# Side chains at the interface of a nucleotide kinase minibinder

The target is a bacterial nucleotide kinase.

Target sequence: MKKIYLIGGTMGVGKTTTCQLLKKELHNSIFLDGDWCWDANPFQVTEETKTMVLDNICYLLNNYIHCSAYENIIFCWVMHEQSIIDSILNRIDTENCIVKVISLVCDEDVLKKRIERDINEGIRTDRVIERCVERISLYQGLKTIKIDTSNKSAGTIVKEISVM

Starting minibinder sequence: SRLERELRMIYRQVMKRLSQFAGQEEAYREAEAAYESGDPEAMIEAFSQALGAIEALGPASEFEYDLIDFLADFVDLAKEMAQ

Computed backbone of the complex, before any changes:
Amino acid sequence: MKKIYLIGGTMGVGKTTTCQLLKKELHNSIFLDGDWCWDANPFQVTEETKTMVLDNICYLLNNYIHCSAYENIIFCWVMHEQSIIDSILNRIDTENCIVKVISLVCDEDVLKKRIERDINEGIRTDRVIERCVERISLYQGLKTIKIDTSNKSAGTIVKEISVM
Amino acid sequence: SRLERELRMIYRQVMKRLSQFAGQEEAYREAEAAYESGDPEAMIEAFSQALGAIEALGPASEFEYDLIDFLADFVDLAKEMAQ
């Protein structure tokens, strides 16, 4: 039975790092980052591009689900709203799959350290940390399994996700 | 000053992203004019309008969230300058 991992989280929580390691840990796995479907110049947000991006995400996920080569499908995106999560779940073929819908969360201190390079290089101010912390609290209201990434190695987090 | 350095740093991040965002040319022009004026009240108004326009699109990407964060930072800093 195939497993589908939908992994959400705010900036700095380690979504991409966790997903890349999870891909390496799971056999016959494939990974999609939703932002790859926005990798365009210029960046354009219209009703058409929003529809296209979601269409392409669901198209790729369905192709992965139906491809016999893959047993583990991994998707990450910000997914801060239940409506985004529901739009994806309603459009992908989960009938014979185990679906794990996960939000990665962490303490403010950990989040600060993970974006500290940008602050030290003058790219961002520390005010972004407050907004990211507020966003983490919004994830508590989502219909997702919360995984606390504070003070855990990526390997530990990956193990927790894999045995769920 | 530290406030002026932070404001300039954030301005550069906002304008870089607005220049890459199709359909935000007016927001770019108004933000640029407000910043060049040196008037904190003009800056608050222009950058708040840009923030609202981006939020109204229903953000789902890290590009949009980065821009929202930089716009909100700018508004906060401009409010400090107006005090």
């Amino acid at each position: 039975m195939k497993k589908i991992y939908l992994i959400g989280g705010t900036m700095g929580v380690g979504k991409t790092t966790t997903c890349q390691l999870l891909k390496k840990e799971l056999h016959n796995s494939i990974f999609l980052d939703g932002d790859w479907c926005w990798d365009a110049n210029p960046f354009q947000v219209t009703e058409e591009t929003k529809t296209m991006v979601l269409d392409n995400i669901c198209y790729l996920l369905n192709n992965y689900i139906h491809c016999s080569a893959y047993e583990n499908i991994i998707f990450c995106w910000v997914m801060h709203e239940q409506s985004i999560i529901d739009s994806i779940l309603n459009r992908i073929d989960t009938e014979n799959c185990i679906v794990k819908v996960i939000s990665l969360v962490c303490d403010e201190d950990v989040l600060k350290k993970r974006i500290e390079r940008d602050i030290n290089e003058g790219i961002r101010t520390d005010r972004v940390i407050e907004r990211c912390v507020e966003r983490i609290s919004l994830y508590q209201g989502l219909k997702t399994i919360k995984i606390d990434t504070s003070n855990k190695s990526a390997g530990t987090i990956v193990k927790e996700i894999s045995v769920m | 000053s530290r406030l002026e350095r932070e404001l300039r740093m954030i301005y550069r991040q906002v304008m870089k992203r607005l220049s890459q965002f199709a359909g935000q040319e007016e927001a770019y022009r108004e933000a640029e004019a407000a910043y060049e004026s040196g008037d904190p009240e003009a800056m608050i108004e222009a950058f708040s309008q840009a923030l609202g326009a981006i939020e109204a699109l229903g953000p789902a990407s890290e590009f949009e969230y980065d821009l929202i964060d930089f716009l909100a930072d700018f508004v906060d800093l401009a409010k400090e300058m107006a005090q």

All structures and outcomes here are computed predictions and may not reflect real binding.

## Facing the target loops around Phe43 and Ile123

Trial 1. Does F63A make the starting design less effective at binding the target?

Result: Yes, it is predicted to be less effective. The binder's Phe63, in helix 4, rests against Phe43 in a target loop. Alanine removes the ring, and the binder can no longer be placed reliably. The aromatic pairing probably helps anchor it.

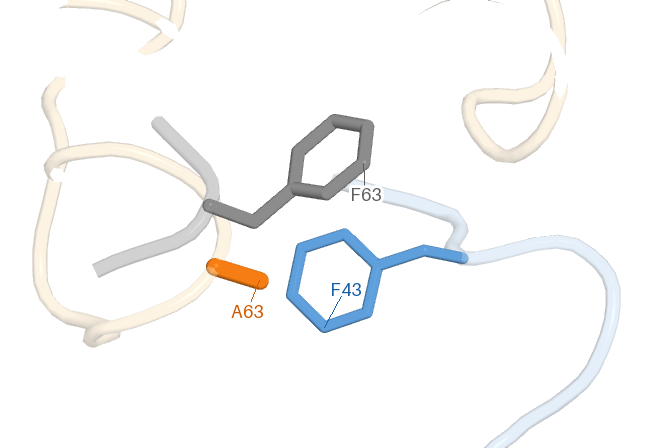
F63A beside target Phe43, with the old side chain in gray, the new one in orange and the target in blue. Dashes in these pictures mark polar contacts in a single prediction; some don't hold up in repeat predictions, and the text doesn't count them.

Trial 2. What effect does F70Y have on affinity?

Result: Predicted affinity increases. The binder's Phe70, also in helix 4, lies against target Ile123 and Arg124. Tyrosine keeps the Arg124 contact and hydrogen-bonds to the backbone of Ile123, so its added hydroxyl is the likely source of the gain. This variant becomes the reference, the best design so far and the basis for further substitutions.

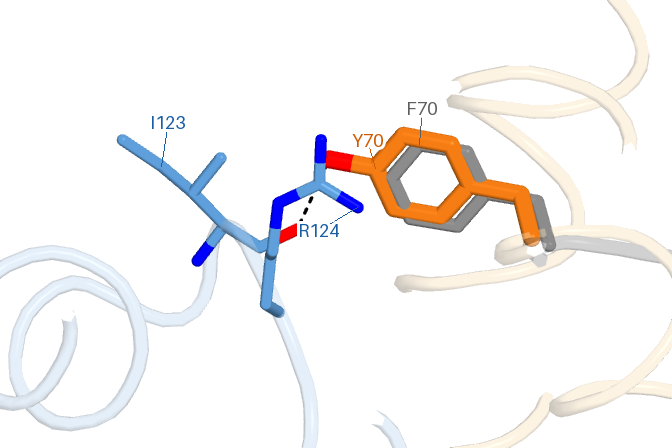
F70Y with target Ile123 and Arg124.

Trial 3. Is E6A/Q20N/A72K tolerated without loss of affinity?

Result: No, affinity is predicted to fall. In the reference, binder Glu6 forms a salt bridge with target Arg127, Gln20 shares a backbone hydrogen bond with target Phe43, and Ala72 sits against target Arg131. The variant yields no trustworthy model of the complex. Removing an acid near one arginine and adding a lysine near another could both hurt, but the substitutions cannot be judged separately.

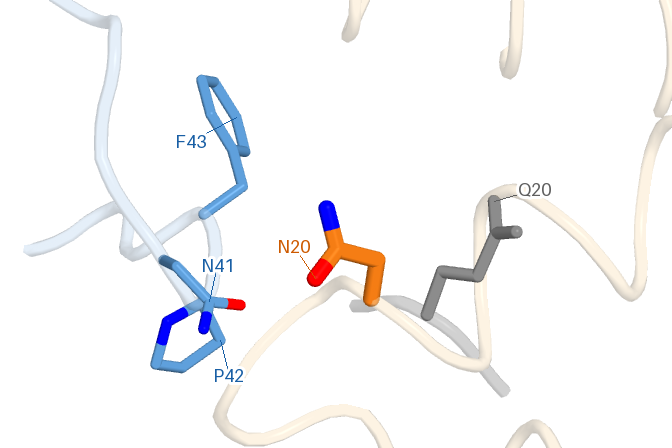
Q20N with target Asn41, Pro42 and Phe43.

Trial 4. How should M9G/F21A/E80D rank against the reference?

Result: Far below it in predicted binding. All three side chains shrink: Met9, which meets target Gly122; Phe21, which covers target Phe43 and Val45; and Glu80, which pairs with target Arg127. The binder's placement becomes uncertain. Lost hydrophobic surface, a shorter acid and a flexible glycine within helix 1 are all plausible causes.

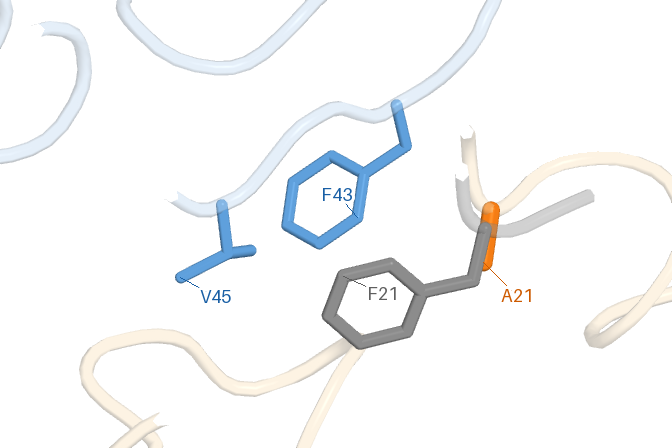
F21A with target Phe43 and Val45.

Trial 5. What is the verdict on M9A/L57S/E64M?

Result: Unfavourable; modelled binding goes down. Binder Ala9 only grazes target Ile123, where methionine lay against Gly122. Ser57 still meets target Val45, but the backbone hydrogen bond from position 57 to target Lys50 disappears, as does binder Ser61's contact with Phe43. Met64 reaches target Val45 as well as Phe43, so the losses elsewhere may be masking a useful substitution.

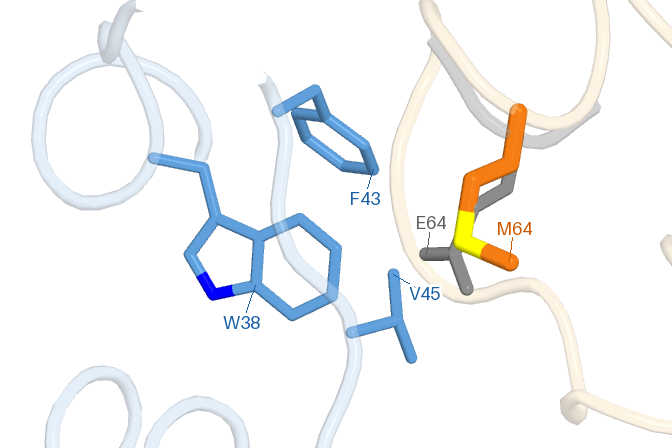
E64M with target Trp38, Phe43 and Val45.

Trial 6. Does E64I make the binder less effective?

Result: No, it is predicted to be more effective. Both glutamate and isoleucine touch target Phe43, but a nonpolar side chain probably suits that ring better. Nearby, binder Ala60 shifts from target Trp77 to Trp38, gaining a backbone hydrogen bond, while Glu62 picks up target Val78 and Phe21 lets go of target Val45. E64I joins the reference.

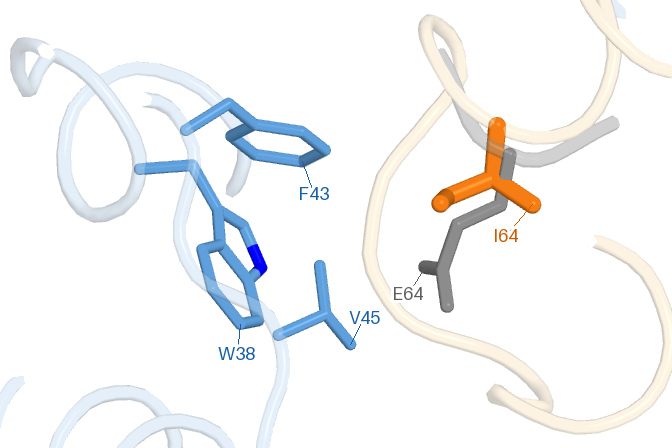
E64I with target Trp38, Phe43 and Val45.

## Around the target's Trp38, Trp77 and Val78

Trial 7. How does A22W/Y65Q/D69W affect affinity?

Result: Computed affinity decreases. Binder Trp22 simply keeps alanine's contacts with target Pro42, Phe43 and Gln44. Gln65 makes only glancing contacts, where tyrosine lay against target Val78 and His80 and hydrogen-bonded to the latter. Trp69 spreads over target Met11, Val128, Arg131 and Cys132, but gives up aspartate's salt bridges to Arg131 and Arg135. The added bulk apparently cannot repay these losses.

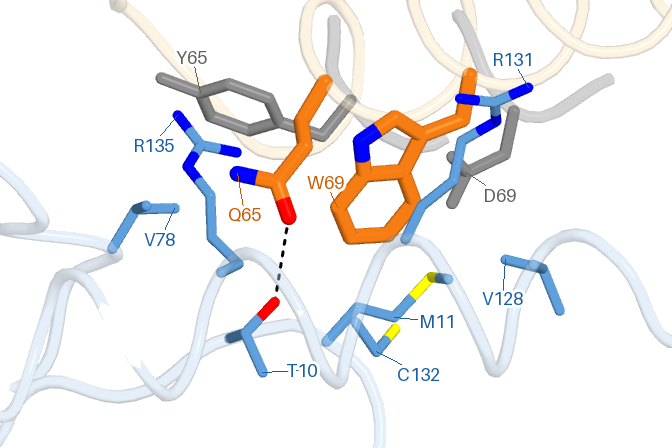
D69W and Y65Q with target residues including Met11, Val78, Arg131 and Arg135.

Trial 8. Can the binder accept F21L/A60Y without losing affinity?

Result: No, it is expected to lose affinity. Binder Leu21 still meets target Phe43. Tyr60, in the loop before helix 4, reaches target Trp38, Lys50, Trp77 and Ile84, but lacks alanine's Val45 contact and backbone hydrogen bond to Trp38. The rigid ring may fit awkwardly, or position 21 may need its aromatic side chain; the contacts do not settle which.

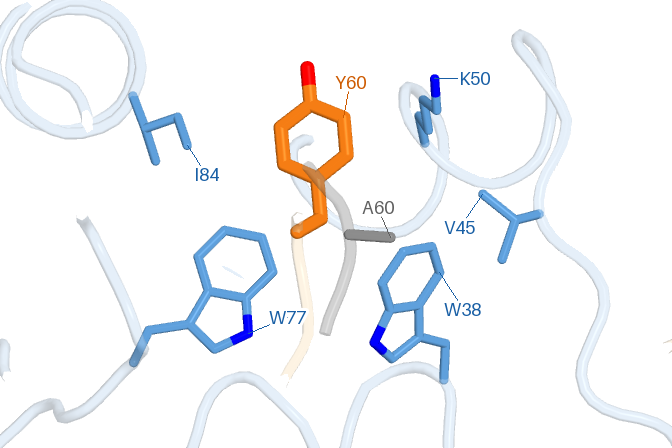
A60Y with target Trp38, Val45, Lys50, Trp77 and Ile84.

Trial 9. Where does A60M/I64E/Y65F rank against the reference?

Result: Above it in predicted binding. Binder Met60 reaches the same target residues as Tyr60 did, and its flexible chain may settle more easily against the tryptophans. Phe65 stays against target Val78 and His80 without tyrosine's hydrogen bond. Glu64 touches target Phe43 and Val45, and binder Phe21 regains Val45. Since I64E undoes an earlier gain, the benefit probably comes from one or both of the other substitutions. All three are carried forward.

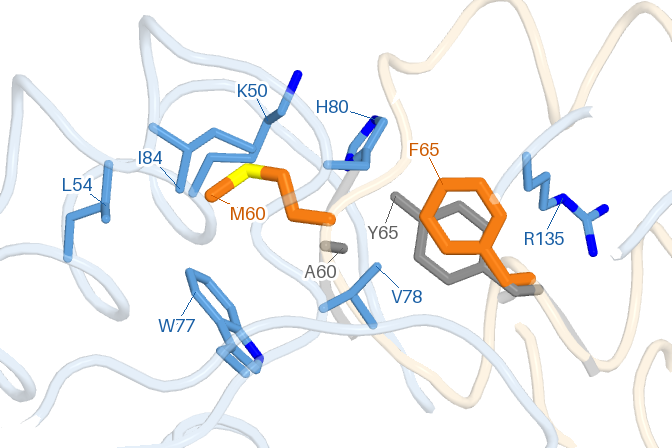
A60M and Y65F with target residues including Lys50, Trp77, Val78 and His80.

Trial 10. What verdict does M60D/E62H earn?

Result: Strongly unfavourable; predicted binding drops sharply. Binder Asp60 hydrogen-bonds with target Trp38 and Trp77 but no longer reaches Lys50 or Ile84. His62 hydrogen-bonds to target Asp35 and removes a close pairing of negative charges, yet loses glutamate's salt bridge to target Lys15. That loss, a charge placed among hydrophobic residues, or both could explain the drop.

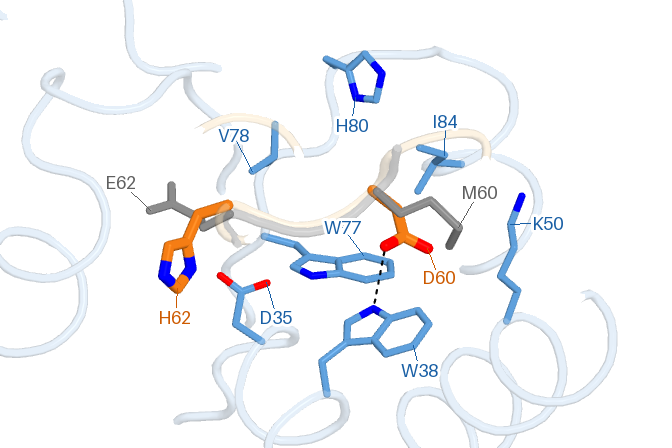
M60D/E62H with target residues including Asp35, Trp38, Lys50 and Trp77.

## Along binder helix 4 and the target's arginines

Trial 11. Does L77S leave the binder less effective?

Result: Yes, according to the prediction. Binder Leu77 leans on target Thr125, whereas serine makes no lasting contact with the target. A small polar side chain probably offers too little surface here, and serine is also a poorer helix former.

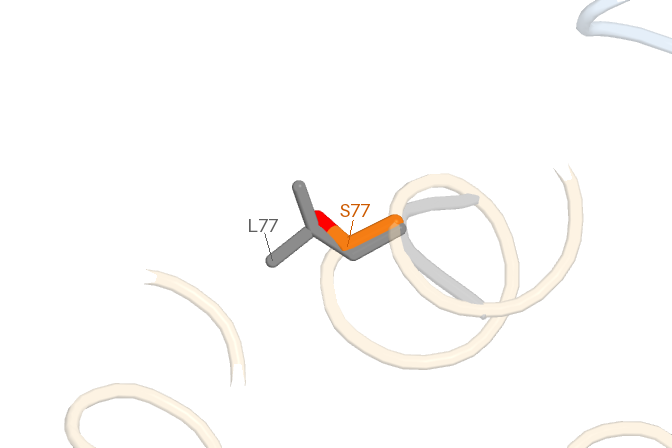
L77S, with the old binder laid onto the new pose and no target residue close enough to draw.

Trial 12. What does I10S/D73Q/E80Y do to affinity?

Result: There is no discernible effect on predicted affinity. Binder Ile10 and Glu80 only brush the target in the reference, so there may be little to lose when Ser10 falls out of contact and Tyr80 skims target Ile123. Gln73 gives up a salt bridge to target Arg131. New contacts may compensate: binder Phe63 meets target Asp35 and Trp38, and binder Asp76 hydrogen-bonds to the backbone of target Val128. The reference stays as it is.

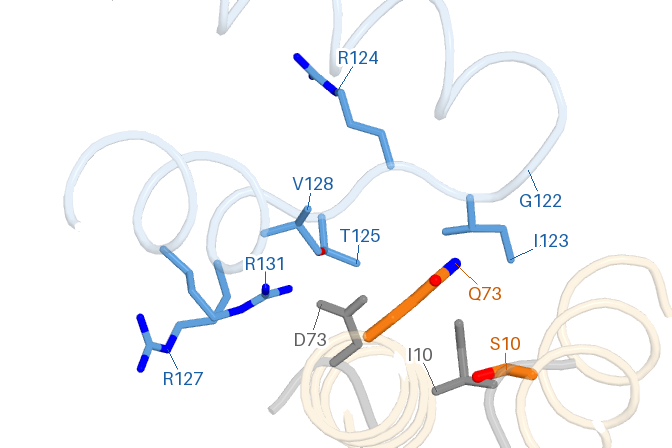
D73Q and I10S with target residues including Ile123, Arg124, Val128 and Arg131.

Trial 13. Is I68L tolerated without loss of affinity?

Result: Yes, with modelled affinity about the same. Binder Ile68 just reaches target Arg135, and leucine finds no steady partner. Binder Glu62 also slips off target Val78. Swapping similar side chains at the interface's edge seems to matter little, and the reference keeps isoleucine.

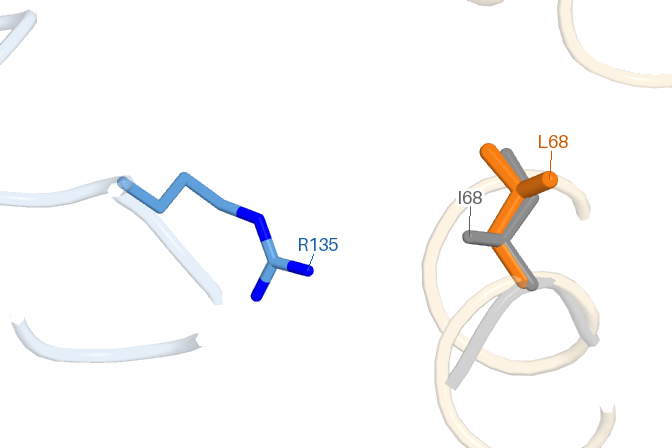
I68L with target Arg135.

Trial 14. How does E64M/L77V compare with the reference?

Result: It ranks higher in predicted binding. Binder Met64 retains glutamate's contacts with target Phe43 and Val45, now with a nonpolar side chain that should suit them better. Val77 rests on target Arg127 instead of Thr125. Binder Glu6 gains contact with both, including a salt bridge to Arg127, while binder Asp76 leaves that arginine. Either substitution could be responsible, and both enter the reference.

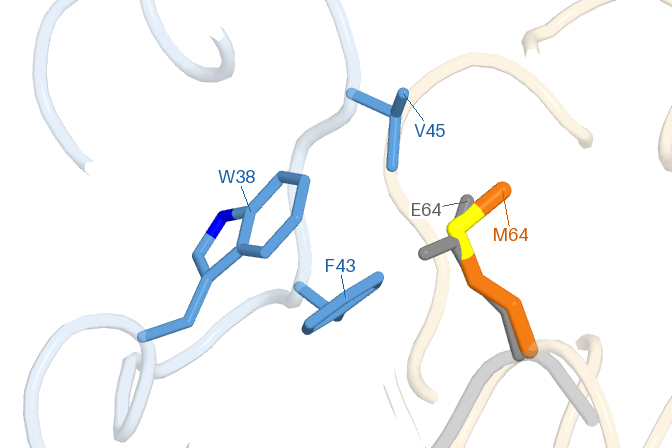
E64M with target Trp38, Phe43 and Val45.

Trial 15. What is the verdict on F65L?

Result: Unfavourable; computed binding goes down. Binder Leu65 keeps phenylalanine's contacts with target Val78 and His80 but falls short of Arg135. Binder Asp69 loses a backbone hydrogen bond to target Arg131, although Met60 gains one to target Trp77. A broad, flat ring seems to span this site better than a branched side chain.

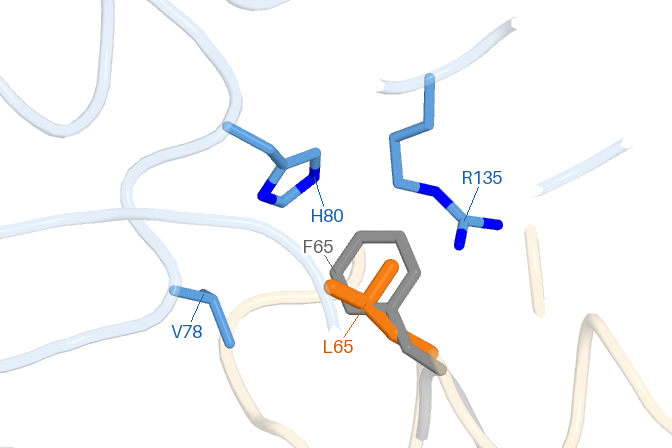
F65L with target Val78, His80 and Arg135.

## The interface as a whole

The best design comes from trial 14. It differs from the start by A60M/E64M/Y65F/F70Y/L77V and is predicted to bind far better.

Final sequence: SRLERELRMIYRQVMKRLSQFAGQEEAYREAEAAYESGDPEAMIEAFSQALGAIEALGPMSEFMFDLIDYLADFVDVAKEMAQ

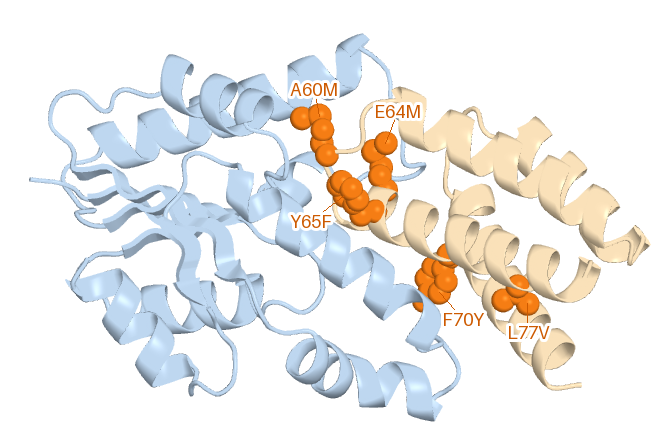
The final complex, with the target in pale blue, the binder in pale orange and side chains that differ from the start as orange spheres.

Around the target's Phe43, Val45 and tryptophans, the predictions favour hydrophobic cover from the binder: Phe63, isoleucine or methionine at 64, and probably Phe21 and Met60, although those two are only varied alongside other substitutions. They also favour an aromatic ring at binder position 65, facing target Val78 and His80, and tyrosine at 70 to hydrogen-bond with the target backbone. Position 77 does well with a nonpolar side chain.

The target's positive charges appear to call for acids. Binder Glu62 pairs with target Lys15, Asp66 with Arg124, Asp69 with Arg131 and Arg135, and Glu6 with Arg127, though none of these pairs is tested alone. Binder positions 10, 68, 73 and 80 look more forgiving.

The predictions argue against removing the rings at binder positions 63 and 65 or putting serine at 77. With less certainty, they also disfavour aspartate or tyrosine at 60, lysine at 72, trimming Met9, Phe21 or Leu57, and giving up the acids at 62 and 69.